# A nanobody against a Streptosporangiaceae transcriptional regulator

Our target is a transcriptional regulator from the bacterial family Streptosporangiaceae, or possibly just one domain of it. The site is largely helical, with short loops at its edges, and the binder is a nanobody of 120 residues. Every structure and every effect on binding here is a computational prediction, and none is measured.

Here is the target: MAPTIRLRDGVPERLKKLFDCSTDMALAETIGIDQSQWSRVARGVSAPGPAFQAQLLLAVEGKDLDFYTLFEVVKGETERRSA

And here is the starting nanobody: QVQLQESGGGLVQPGGSLRLSCAASGSIFGIIRMGWYRQDPGKGRELVALIFSIGVTNYAGSVKGRFTISRDNAKNTVYLEMSSLKPEDTAVYYCNALVTLSSGRNRLFWGQGTQVTVSS

Predicted starting complex, target first:
Amino acid sequence: MAPTIRLRDGVPERLKKLFDCSTDMALAETIGIDQSQWSRVARGVSAPGPAFQAQLLLAVEGKDLDFYTLFEVVKGETERRSA
Amino acid sequence: QVQLQESGGGLVQPGGSLRLSCAASGSIFGIIRMGWYRQDPGKGRELVALIFSIGVTNYAGSVKGRFTISRDNAKNTVYLEMSSLKPEDTAVYYCNALVTLSSGRNRLFWGQGTQVTVSS
């Protein structure tokens, strides 16, 4: 029922190109987000909280990326789904 | 070329204090963010504290309330004031900076690290 925020599909790969990173670990360090938190958000296991959102937006300052290019609003429906 | 030079590490007793410094120099168009990470033997690096050019800070939960990050924008220098130090704070502390180069690219640079040892 309650809507939530997540990273858009493809954003991790787009950011790796932007920052010339080859791994998710290097990307997380470049953005300044704990690697495990980055992994959970990128895999959709956790929603990006306000600090995550702010840190990512600050890391891409001056680039043609904003909230809506990075994140999307989704429904919070998570009862049970096929893999 | 961008260089980060750390200083201020050392040996201290539990409950003691240290102040780390890290100065960035070289071909820097701008600095988006500076920060500190640390690494125990046998573990990956973990975030300790960040400070952004607009003054926003972020701390790891394990150090919040005990460590304070600050910066001197005129010197491109970041400081980490560590108090109430515990043996588990023992690590190599690395400074880093997310720098805007004259090319317009944002790149992360790392210092060489400075050892902090908290032991009775």

We number straight along each chain, without an antibody numbering scheme. At the outset, the nanobody's CDR1 and framework meet the end of a target helix, Glu29 to Ile31. CDR2 lies against the target's Gln55 and Leu58, and CDR3 reaches its Phe19, Ala59 and Lys63. Each round mutates the running best and is compared with it.

## Around the target's Gln55 and Thr30

We begin with N58D, in CDR2. When it is modeled, the complex is destabilized. The binder's Asn58 hydrogen-bonds to the target's Gln55, while the aspartate variant has no reliable placement. Aspartate has a similar shape, but it adds a charge and cannot donate a hydrogen bond, and either could matter.

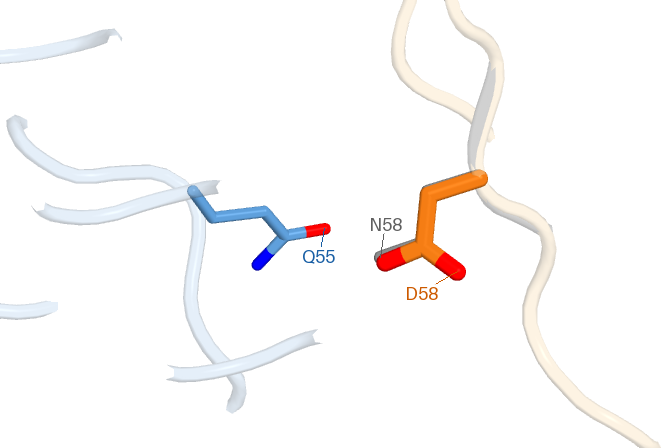
N58D laid onto the earlier pose by the target's Gln55, with the old side chain gray, the new one orange and target residues blue. In every panel, a dashed line is a polar contact in that particular model; the text follows the consensus of the predictions, so the two can differ.

Round two is L108R, in CDR3, and predicted affinity turns out lower. Leu108 rests against the target's Glu29 and Thr30. You might expect arginine to pair with that glutamate, but no dependable complex emerges. Perhaps compact, nonpolar packing is worth more here than an opposite charge.

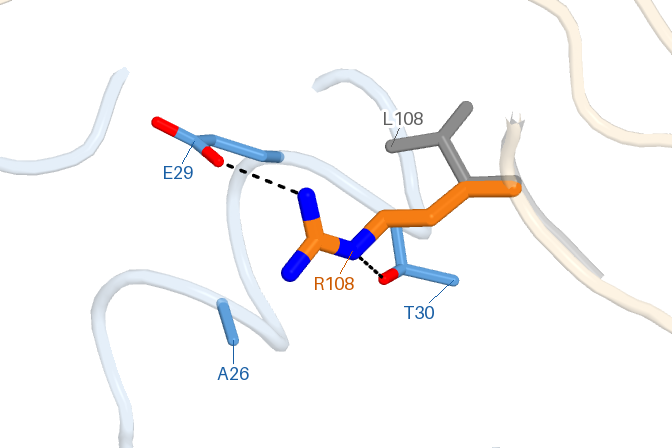
L108R beside the target's Ala26, Glu29 and Thr30.

The bottom line on R33I, in CDR1, is poorer predicted binding. Arg33 hydrogen-bonds to the target backbone at Glu29, Thr30 and Ile31. A helix ends in exposed carbonyl oxygens, which suit a positively charged donor. Isoleucine has nothing to offer them, which probably explains why the pose becomes uncertain.

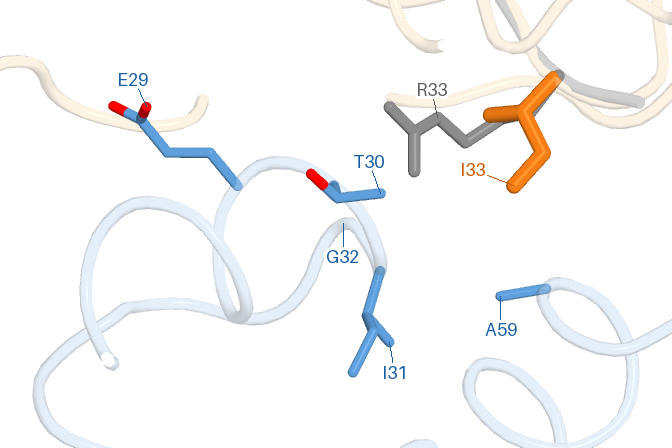
R33I laid onto the earlier pose near the target's Glu29 to Gly32 and Ala59.

## The binder's CDR3 tip and CDR2 flank

For R105Q, at the tip of CDR3, computed affinity is essentially unaltered. Arg105 only brushes the target's Lys17, Leu18, Asp20 and Lys63, and glutamine just grazes Lys63. The arginine's charge seems to contribute little in this pose. With nothing gained, we keep the starting design.

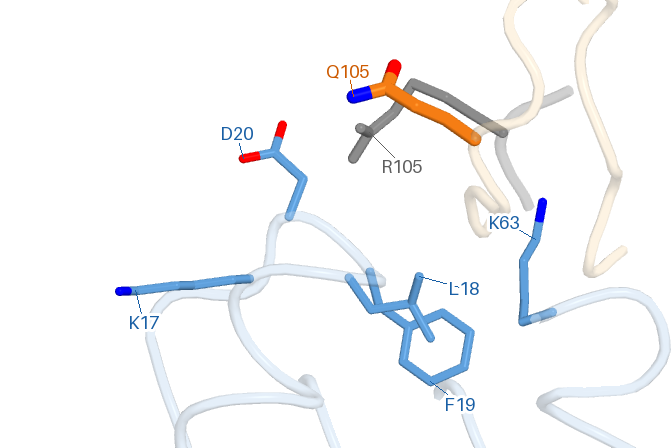
R105Q near the target's Lys17 to Asp20 and Lys63.

Round five tries N58G, and the modeled complex is less stable. Glycine removes the side chain that bonds to the target's Gln55 and loosens the backbone too. We cannot place this variant with any assurance.

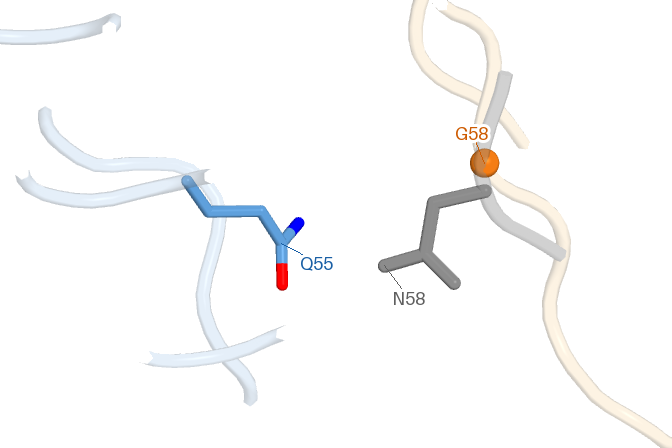
N58G opposite the target's Gln55.

With N58H, predicted affinity comes out lower. Histidine can form hydrogen bonds, but no settled pose shows it taking over the link to the target's Gln55. In the starting arrangement, polarity alone is apparently not enough.

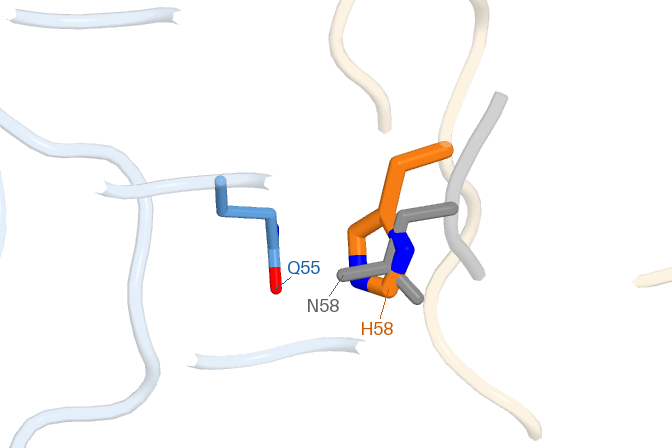
N58H next to the target's Gln55.

## The binder's loops around the target's Glu29 to Gly32

Round seven combines R33H, L98F and G104D, and the prediction is weaker binding. Histidine shortens the binder's reach to the helix end. In CDR3, phenylalanine enlarges Leu98, which sits on the target's Ala59, and aspartate replaces Gly104, whose backbone bonds to the target's Lys63. The resulting pose is unreliable, and we cannot single out a cause.

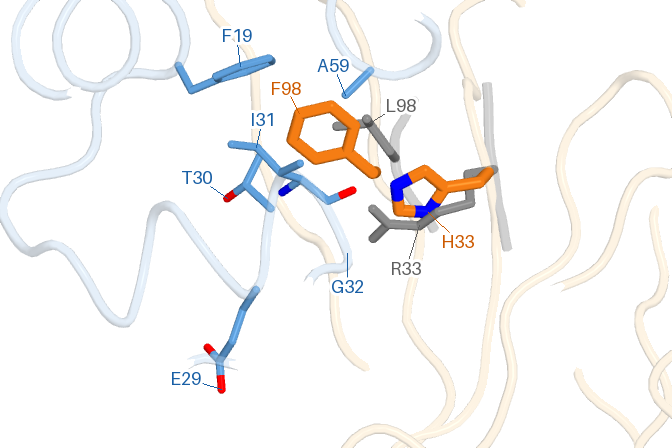
R33H and L98F laid onto the earlier pose near the target's Phe19, Glu29 to Gly32 and Ala59.

Next is R33S alone, and computed affinity is compromised. Serine can donate a hydrogen bond, but it is probably too short to reach the target backbone as arginine does. No clear binding mode remains. Together with isoleucine, this suggests the position needs both length and donors.

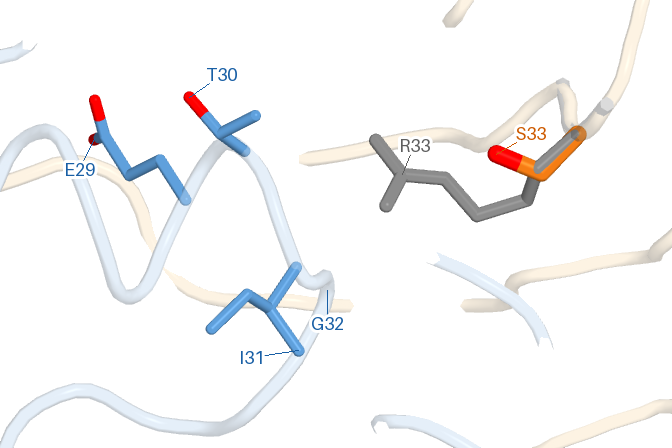
R33S laid onto the earlier pose by the target's Glu29 to Gly32.

When we model R105F, the complex is destabilized. Arg105 makes only glancing contacts, so their loss hardly explains why the placement becomes doubtful. Since glutamine is tolerated, a rigid, greasy ring may simply be ill suited to a spot near the target's charged Lys17, Asp20 and Lys63.

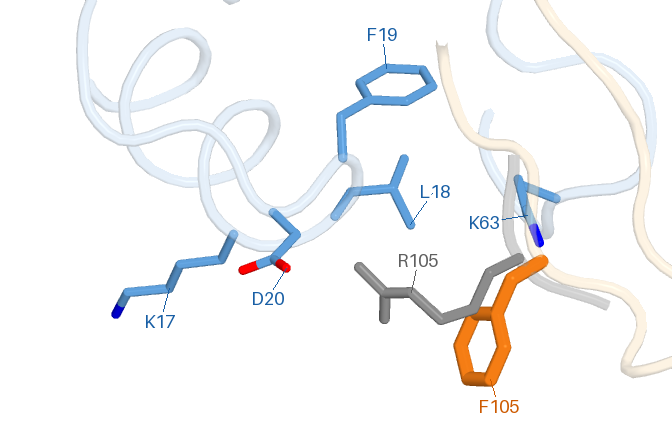
R105F beside the target's Lys17 to Asp20 and Lys63.

Round ten brings G104E, R105S and L108N, all in CDR3, and predicted affinity falls. The loop gives up a flexible glycine by the target's Lys63, a long side chain at its tip, and the leucine covering the target's Glu29 and Thr30. No trustworthy pose results, and any of these could be responsible.

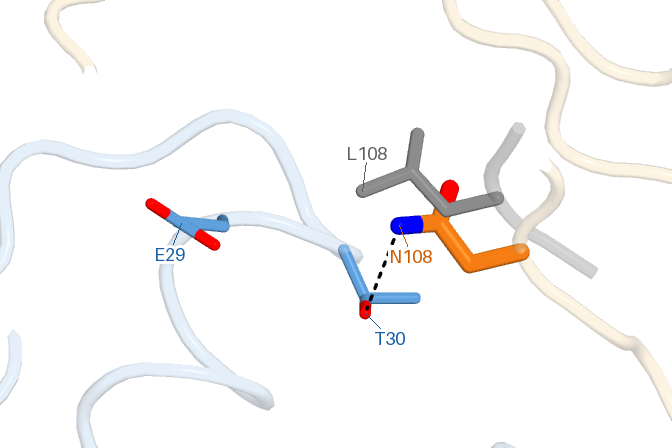
L108N next to the target's Glu29 and Thr30.

For L50F, L98G and L108I together, the bottom line is poorer modeled binding. Leu50, in CDR2, lies on the target's Gly32 and becomes bulkier. Leu98 loses the side chain that meets the target's Ala59, and Leu108 changes its branching over the target's Glu29 and Thr30. The model finds no convincing fit, perhaps because so much packing changes at once.

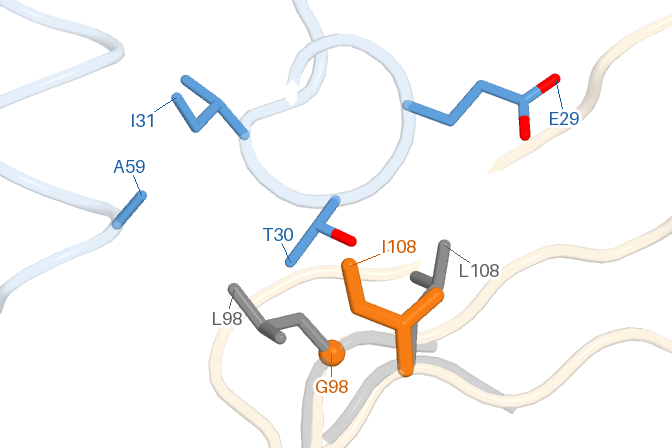
L108I and L98G laid onto the earlier pose near the target's Glu29 to Ile31 and Ala59.

Now R33M, F52Y and L108V, for which affinity is predicted to suffer. Methionine keeps much of arginine's length but none of its donors for the helix end. Tyrosine adds a hydroxyl to the CDR2 ring lying on the target's Gln55 and Leu58, and valine shortens Leu108. The pose is unresolved and the blame cannot be divided. The starting design is still the running best.

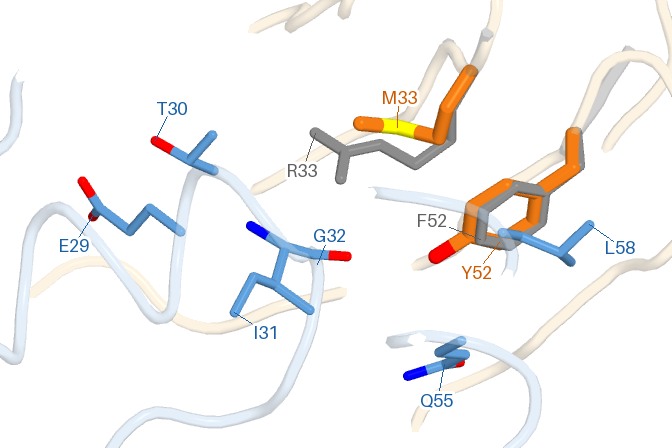
F52Y and R33M laid onto the earlier pose by the target's Glu29 to Gly32, Gln55 and Leu58.

## CDR2 and the target helix from Pro50 to Ala59

Round thirteen is F52A, and the modeled complex is stabilized. Phe52 packs against the target's Gln55 and Leu58, whereas alanine only skims Leu58. The binder's Ile54 loses its own contact with Leu58 as well. So the contacts do not explain the gain. One possibility is that the ring obstructs a better fit. F52A becomes part of the running best.

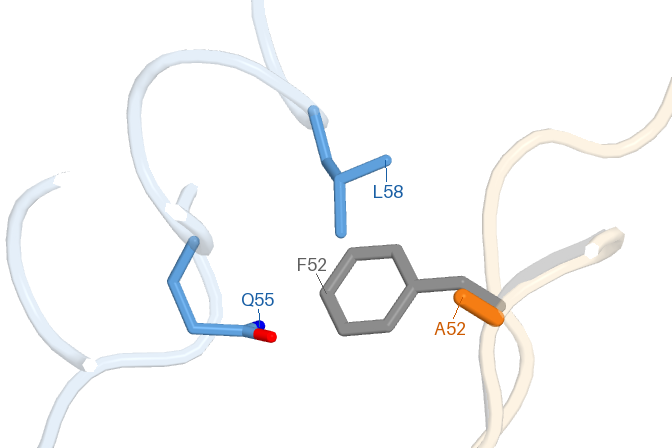
F52A beside the target's Gln55 and Leu58.

On that background we try I54V, N58F and R105K, and predicted affinity turns out higher. Ile54 has no steady partner, but Val54 packs against the target's Glu61 and bonds to it through the backbone. Asn58, by now only grazing the target's Gly32, gives way to a ring lying across the target's Pro50, Ala51 and Ala54. Those small nonpolar residues make a natural bed for phenylalanine. Lys105 forms a salt bridge with the target's Asp20, where arginine was barely in touch.

Notice that the whole pose shifts. The binder's Arg33 releases the target backbone at Glu29 and Thr30, keeps Ile31, and gains a backbone bond at Gln55 and packing on Leu58. The binder's Ile32 now meets the target's Ala59, while framework Tyr37 lets go of the target's Glu29. No single mutation can take the credit, and all three carry forward.

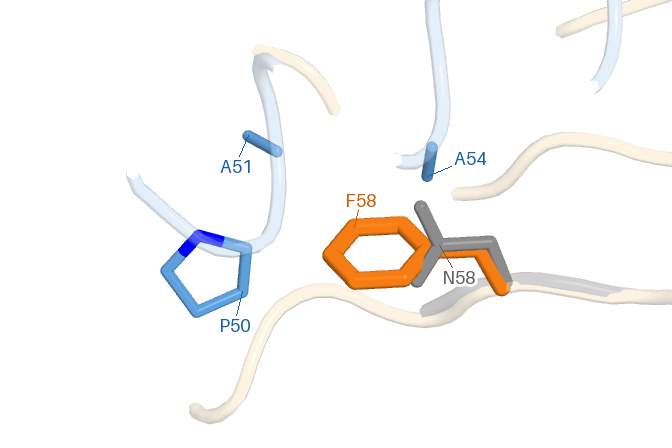
N58F against the target's Pro50, Ala51 and Ala54, with the old binder laid onto the new pose.

Round fifteen makes R33K, V54T and L98G, and predicted binding is far poorer. Lysine keeps the charge but lacks the broad head with which Arg33 bridges the target's Ile31 and Gln55. Threonine adds a hydroxyl where Val54 meets the target's Glu61, and glycine strips away Leu98's packing on the target's Thr30 and Ala59. No credible pose survives, though we cannot say which change matters most.

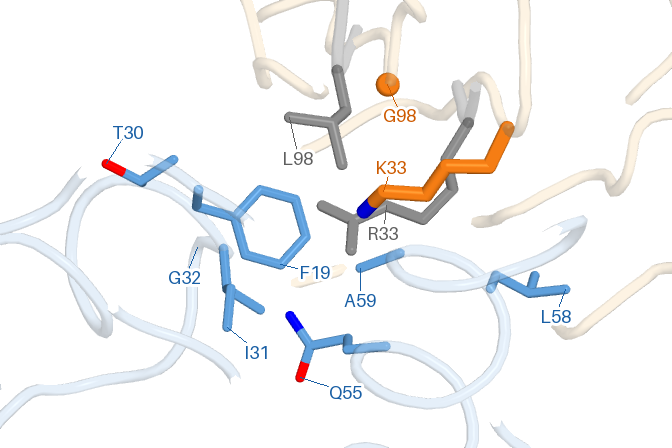
R33K and L98G near the target's Phe19, Thr30 to Gly32, Gln55, Leu58 and Ala59.

Then comes L50I, and computed affinity is severely compromised. In the shifted pose, Leu50 nestles against the target's Ala54, Gln55 and Leu58. Isoleucine is the same size but branches closer to the backbone, and the variant finds no secure position. The likely lesson is that this spot reads shape very closely.

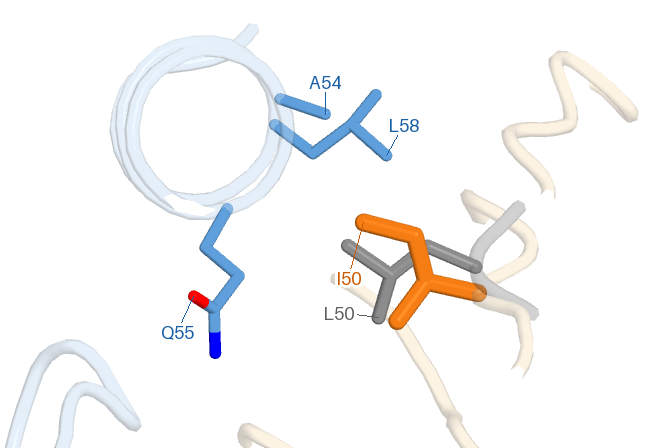
L50I against the target's Ala54, Gln55 and Leu58.

## CDR3 at the target's Phe19

Round seventeen is N106H, and in the model the complex is more stable. Asn106 packs against the target's Phe19, and histidine does the same. An aromatic ring may fit that phenylalanine better than an amide does, but no new contact accounts for the gain. We keep it.

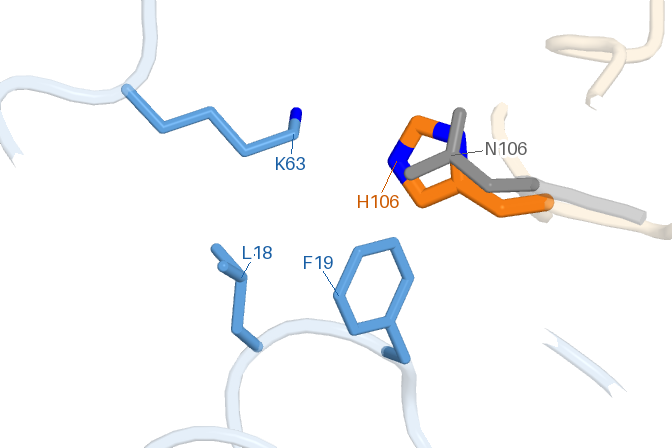
N106H beside the target's Leu18, Phe19 and Lys63.

## The interface as a whole

The best design overall carries F52A, I54V, N58F, R105K and N106H. It is predicted to bind far better than the start, although confidence in its interface is only moderate.

Its sequence is: QVQLQESGGGLVQPGGSLRLSCAASGSIFGIIRMGWYRQDPGKGRELVALIASVGVTFYAGSVKGRFTISRDNAKNTVYLEMSSLKPEDTAVYYCNALVTLSSGKHRLFWGQGTQVTVSS

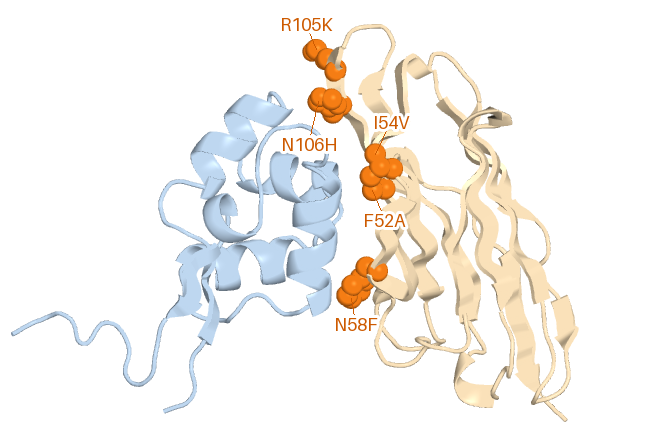
The final complex, with the target pale blue, the binder pale orange and side chains that differ from the start as orange spheres.

So what does this target want? The predictions favor nonpolar cover for its helix from Pro50 to Ala59. The binder supplies that with Phe58 on Pro50, Ala51 and Ala54, Leu50 on Ala54, Gln55 and Leu58, and support from its own Ile32, Leu47 and Val56. They also favor a small side chain at binder position 52.

For polar anchors, the predictions favor Arg33, bonding to the target backbone at Ile31 and Gln55. The binder's Tyr37 also bonds to Gln55, and its Ser53 and Val54 hold the target's Glu61. In CDR3, they favor histidine at 106 against the target's Phe19, and leucines at 98 and 108 over the target's Thr30. Position 105 seems to suit a flexible polar residue, though Lys105's salt bridge is not among the final contacts.

The predictions argue against replacing the binder's Arg33, or putting isoleucine at 50, phenylalanine at 105 or arginine at 108. Aspartate, glycine and histidine all fare worse at 58 in the starting pose, while phenylalanine sits well there in the shifted one, so judge each side chain against the surface it currently faces.